# Designing an antibody Fv against FliS

The target was the flagellar export chaperone FliS from Limnobacter.

Target sequence: MNAFDVNVDIARMYGAKAYKSVDLNTAVISATPHGLITMLMDEAIKRMRLAVIHMEERRYAEKGTCIGKAIQIIQDGLMAALNMEEGGEIALRLKGLYEYTTQQLVLSSARNDPALLQVCIDIMGEIRAGWVEIAHVADSAAKSASAGV

Starting Fv, numbered sequentially along each chain: VH: DVQLQESGPSLVKPSQTLSLTCSVTGDSYTSVGWSWIRKFPGNRLEYMGYVNYIGNAYYNPSLKSRISITRDTSKNQYYLDLNSVTTEDTATYYCANQLGQYWGQGTLVTVSA VL: DIVLTQSPATLSVTPGNSVSLSCRASQSIDELLHWYQQKSHESPRLLIKAARILNSGIPSRFSGSGSGTDFTLSINSVETEDFGMYFCQQAFLQVFTFGGGTKLEIK

Nothing was tested at the bench, so all the structures and changes in binding described here are a model's predictions.

## The heavy CDR-H1 loop

The first mutant was heavy Thr30→Lys, which replaced a threonine that had no consistent contact with FliS. It outperformed the starting design in silico and became the baseline. The lysine formed a salt bridge with the target's Asp113, and light Ser28 gained a backbone hydrogen bond to the target's Lys46. A long, positively charged side chain probably reached a carboxylate that threonine could not.

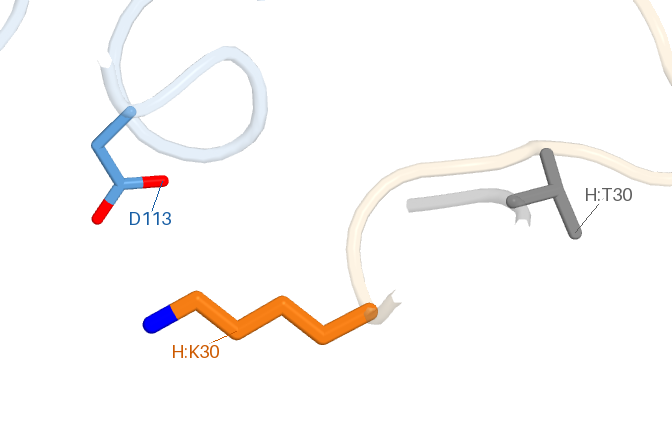
Heavy Thr30→Lys beside the target's Asp113, with the old binder overlaid on the new pose, the old side chain in gray, the new one in orange and target residues in blue. Dashes in these pictures mark polar contacts in a single prediction; the text follows the consensus of the predictions, so the two can differ.

## Light CDR-L3 and heavy CDR-H2

In CDR-L3, light Leu93→Gln changed a residue that rested against the target's Arg128 and hydrogen-bonded through its backbone to the target's Arg49. The substitution was predicted to be severely damaging. The model could no longer place the Fv with confidence, leaving no contacts to interpret. Leucine may have suited the hydrocarbon stretch of Arg128 better than a polar amide did.

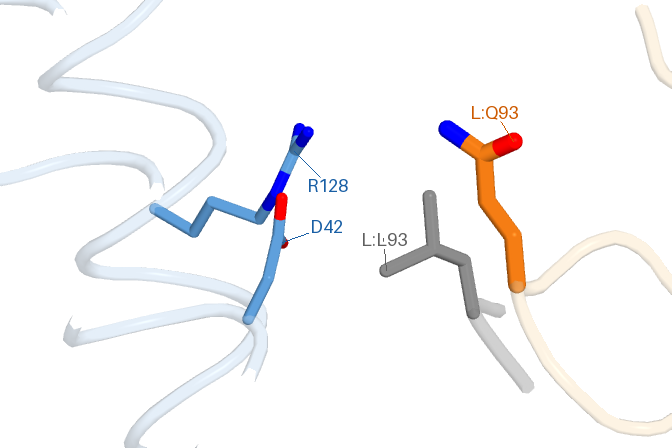
Light Leu93→Gln with the target's Asp42 and Arg128.

Heavy Asn56, in CDR-H2, was hydrogen-bonded to the target's Asp122. With heavy Asn56→Lys, predicted binding was stronger, and this mutant became the baseline. The lysine gave up that bond and only grazed the target's Glu126, so direct contacts did not explain the gain. A positive charge may simply have been favorable near these acidic residues.

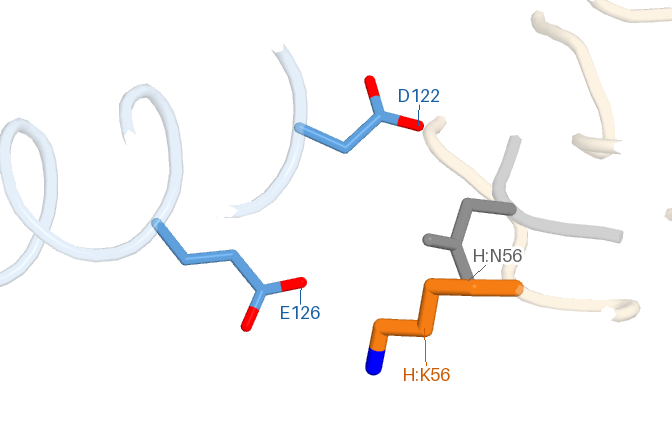
Heavy Asn56→Lys with the target's Asp122 and Glu126.

Light Phe92→Ile removed a CDR-L3 ring that lay across the target's Asp42, Ile45 and Lys46, while its backbone hydrogen-bonded to the target's Arg49. This mutant was expected to be a much weaker binder, and no reliable pose emerged. Isoleucine is also hydrophobic, so that property alone was apparently not enough.

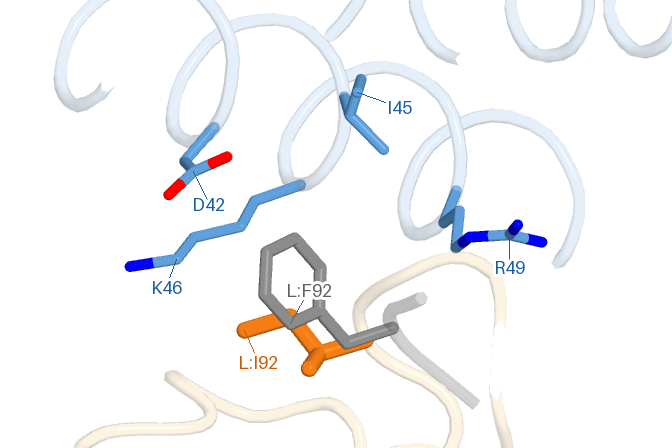
Light Phe92→Ile with the target's Asp42, Ile45, Lys46 and Arg49.

Light Leu93→Asn put a shorter amide in place of the leucine touching the target's Arg128 and Arg49. It underperformed badly in silico. The backbone bond to Arg49 survived, but the packing against Arg128 disappeared. Light Asp30 exchanged a salt bridge with the target's Arg47 for one with its Lys46, and light Phe92 lost the target's Ile45. Both amides had now fared poorly, suggesting that leucine's nonpolar side chain mattered here.

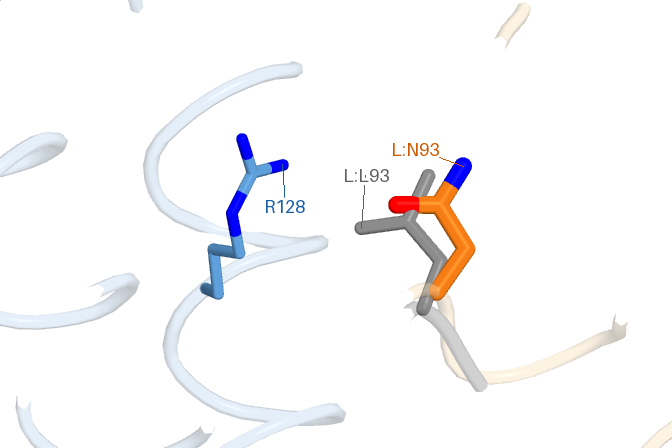
Light Leu93→Asn with the target's Arg128.

Heavy Tyr50→Asn shortened a CDR-H2 residue that hydrogen-bonded to the target's Gln118 and Asp122 and also leaned on the latter. The substitution was predicted to be tolerated, with no real gain, so the baseline stayed. Asparagine made no lasting contact, and heavy Ile54 and Tyr58 lost some packing. Gains on the light chain may have compensated: Asp30 and Glu31 formed salt bridges with the target's Lys46 and Arg47, respectively.

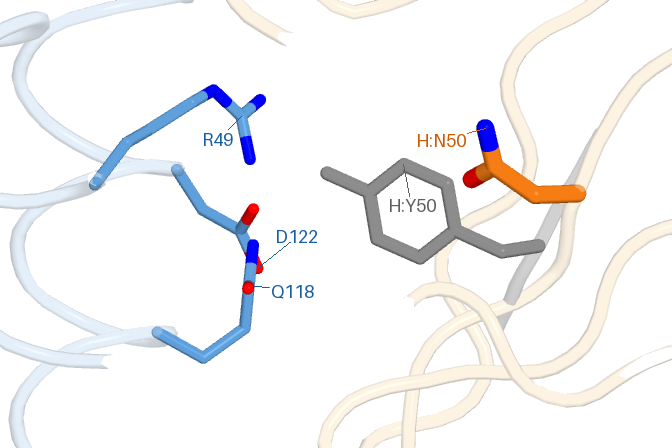
Heavy Tyr50→Asn with the target's Arg49, Gln118 and Asp122.

Back in CDR-L3, light Gln94 touched the target's Gly125 and hydrogen-bonded to the backbone of its Asp122. Light Gln94→Tyr made predicted binding far weaker. The tyrosine had plenty of partners, packing against the target's Ile45, Ile121 and Gly125 and bonding to the backbone of the latter two. However, heavy Tyr50 lost its bond to the target's Asp122, and heavy Tyr58 let go of the target's Glu126, although both found other partners. The bulky ring may have made its contacts at the expense of CDR-H2.

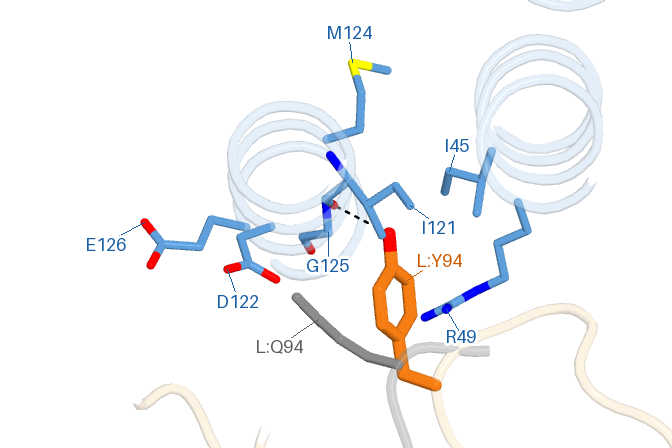
Light Gln94→Tyr with target residues including Ile45, Ile121, Asp122 and Gly125.

Light Phe92→Tyr added just a hydroxyl to the ring covering the target's Asp42, Ile45 and Lys46. The mutant fell far below the baseline in silico and could not be positioned reliably. The site may have had no room for the hydroxyl, or no partner for it.

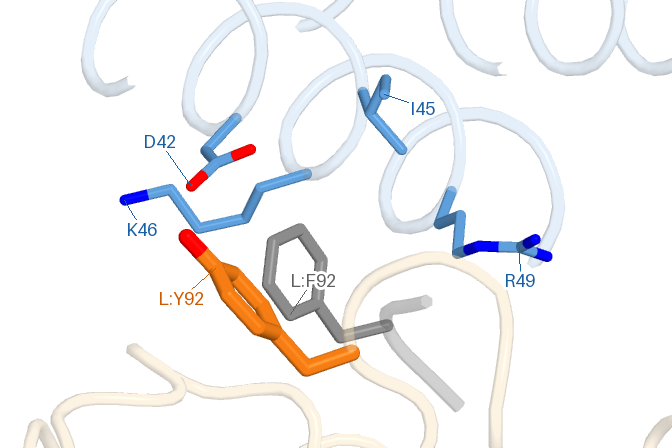
Light Phe92→Tyr with the target's Asp42, Ile45, Lys46 and Arg49.

Light Phe92→Gly stripped that same side chain away altogether. Predicted binding was about unchanged, and the baseline was kept. Glycine preserved the backbone bond to the target's Arg49, while light Leu93 picked up the target's Asp42 and light Asp30 paired with its Lys46. Several CDR-H2 contacts shifted or vanished. The ring was therefore dispensable in the model, and an ill-fitting side chain seemed to cost more than an empty space that neighbors could adjust to.

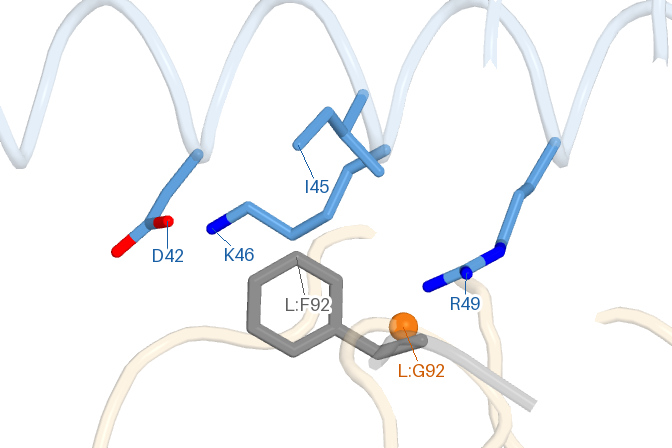
Light Phe92→Gly with the target's Asp42, Ile45, Lys46 and Arg49.

In CDR-H2, heavy Tyr53→Ser replaced a ring nestled against the target's Ala115, Leu116 and Val119. The mutant was expected to be a weaker binder. Serine hydrogen-bonded to the target's Asp122 through both side chain and backbone, but heavy Val32 lost the target's Pro114 and heavy Ile54 lost its Val119. The new polar bonds probably could not make up for uncovering this hydrophobic patch.

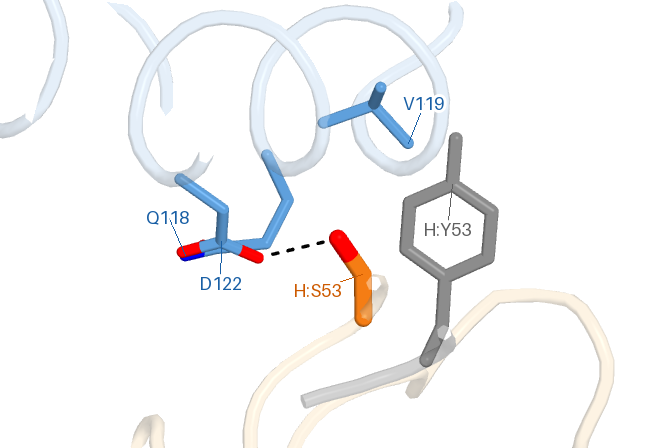
Heavy Tyr53→Ser with the target's Gln118, Val119 and Asp122, the old binder overlaid on the new pose.

## CDR-L1, CDR-H1 and the CDR3 loops

Light Leu32, in CDR-L1, sat against the target's Lys46, Arg49 and Leu50. Light Leu32→Thr was predicted to be highly damaging, and the model found no convincing pose. Threonine, shorter and more polar, was probably a poor match for the surface formed by a leucine and the hydrocarbon stems of the basic residues.

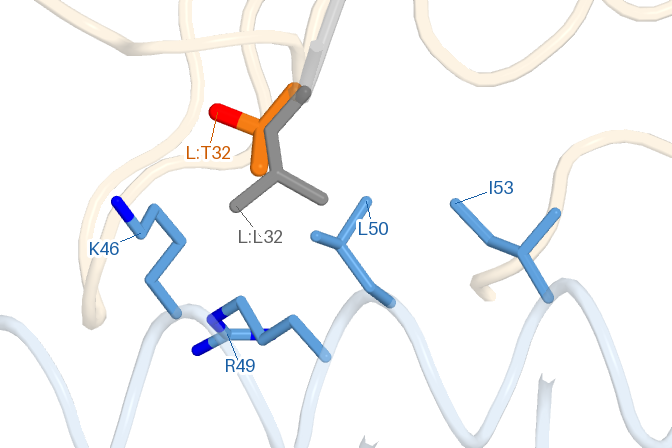
Light Leu32→Thr with the target's Lys46, Arg49, Leu50 and Ile53.

Heavy Ser31→Val altered a CDR-H1 residue that only brushed the target's Ala115. It underperformed the baseline in silico. Valine made no stable contact, while heavy Tyr50 lost its bond to the target's Asp122 and heavy Tyr58 lost its packing on the target's Asp122 and Glu126. Any effect was presumably indirect, and the local contacts offered no explanation.

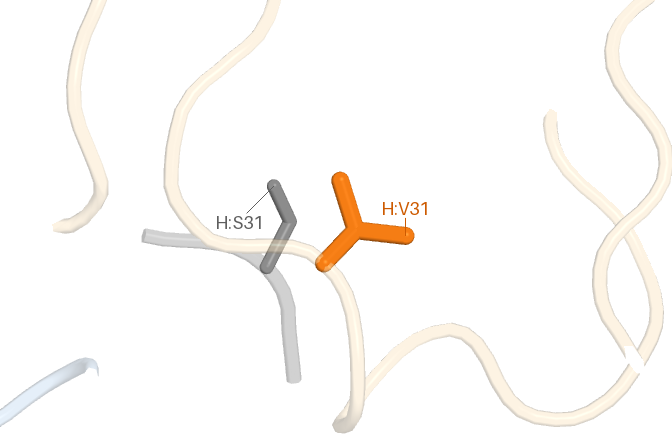
Heavy Ser31→Val, with no target residue near enough to draw.

Light Phe92→Gln brought a flexible, polar side chain to the ring's place over the target's Asp42, Ile45 and Lys46. Predicted binding was much weaker, with no trustworthy pose. Like isoleucine and tyrosine, glutamine may have fitted poorly while still occupying the space that glycine left free.

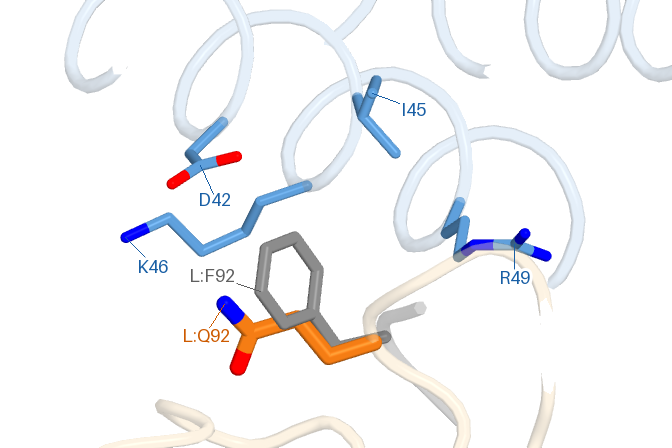
Light Phe92→Gln with the target's Asp42, Ile45, Lys46 and Arg49.

In CDR-H3, heavy Leu99→Ser shrank a side chain that pressed against the target's Val52 and Glu56. The substitution was predicted to be advantageous and was carried into the baseline. Serine hardly reached Glu56. Light Asp30 gained a salt bridge with the target's Lys46 and light Glu31 settled against its Leu50, although other contacts went, including the backbone bond from light Leu93 to the target's Arg49. Removing hydrophobic bulk beside a glutamate may have let the Fv sit more comfortably.

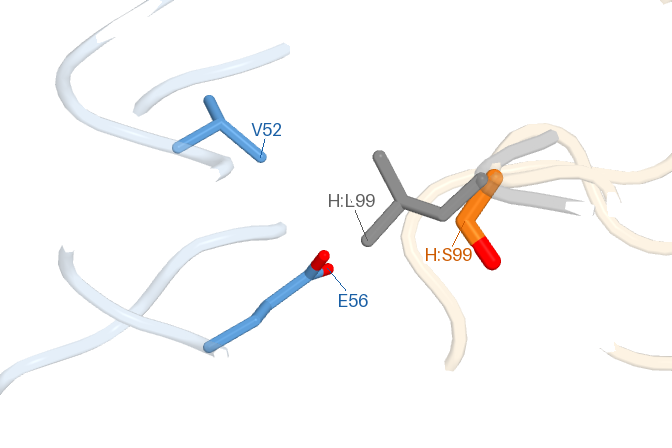
Heavy Leu99→Ser with the target's Val52 and Glu56.

Heavy Ser31→Ile enlarged the serine that skimmed the target's Ala115. This mutant performed about as well as the baseline in silico and was not adopted. Isoleucine, like valine, found no regular partner. Because the two fared differently, and on different baselines, they supported no simple rule about size or branching here.

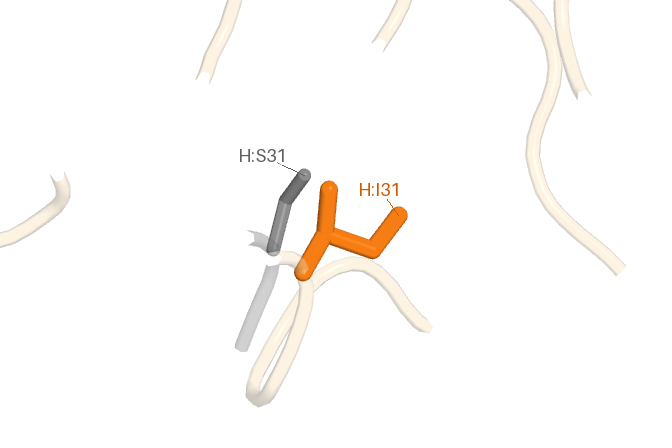
Heavy Ser31→Ile, with no target residue within drawing distance.

## The whole interface

The best design combined heavy Thr30→Lys + Asn56→Lys + Leu99→Ser. It far outperformed the starting Fv in silico, with a confidently modelled interface.

Final sequence: VH: DVQLQESGPSLVKPSQTLSLTCSVTGDSYKSVGWSWIRKFPGNRLEYMGYVNYIGKAYYNPSLKSRISITRDTSKNQYYLDLNSVTTEDTATYYCANQSGQYWGQGTLVTVSA VL: DIVLTQSPATLSVTPGNSVSLSCRASQSIDELLHWYQQKSHESPRLLIKAARILNSGIPSRFSGSGSGTDFTLSINSVETEDFGMYFCQQAFLQVFTFGGGTKLEIK

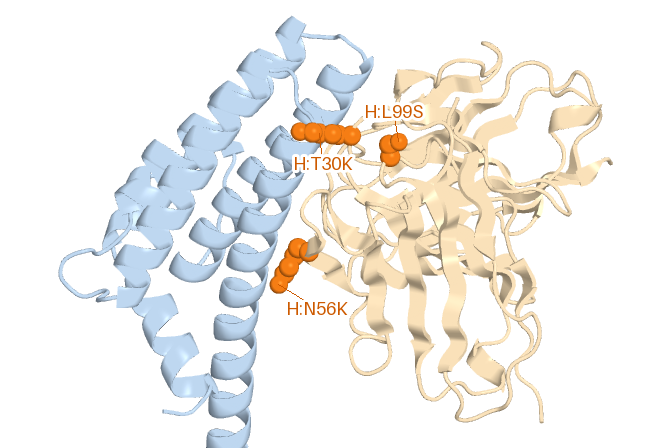
The final complex, with FliS in pale blue, the Fv in pale orange and the side chains that differ from the start as orange spheres.

The predictions favored preserving the light chain's hold on the target helix bearing Lys46, Arg49 and Leu50. That meant leucine at light 32 and 93, glutamine rather than tyrosine at light 94, and phenylalanine at light 92, where glycine was the only tolerated alternative tried. Light Asp30 and Lys49 supplied complementary charges, pairing with the target's Lys46 and Arg47 and with its Glu57, respectively, though neither was varied.

On the heavy chain, the model preferred tyrosine at 53 over the hydrophobic patch around the target's Ala115. Heavy Tyr50, Asn52 and Tyr58 hydrogen-bonded to the target's Asp122 or Glu126, although Tyr50 was replaceable. The predicted gains came from a small polar residue at heavy 99 and from lysines at heavy 30 and 56, near acidic target residues. Neither lysine kept a firm contact in the final structure, which hinted at a looser electrostatic benefit.

The predictions argued against polar replacements for the light chain's packing leucines, added bulk at light 94, and even seemingly conservative swaps at light 92. Hydrophobic side chains at heavy 31 brought no computed benefit.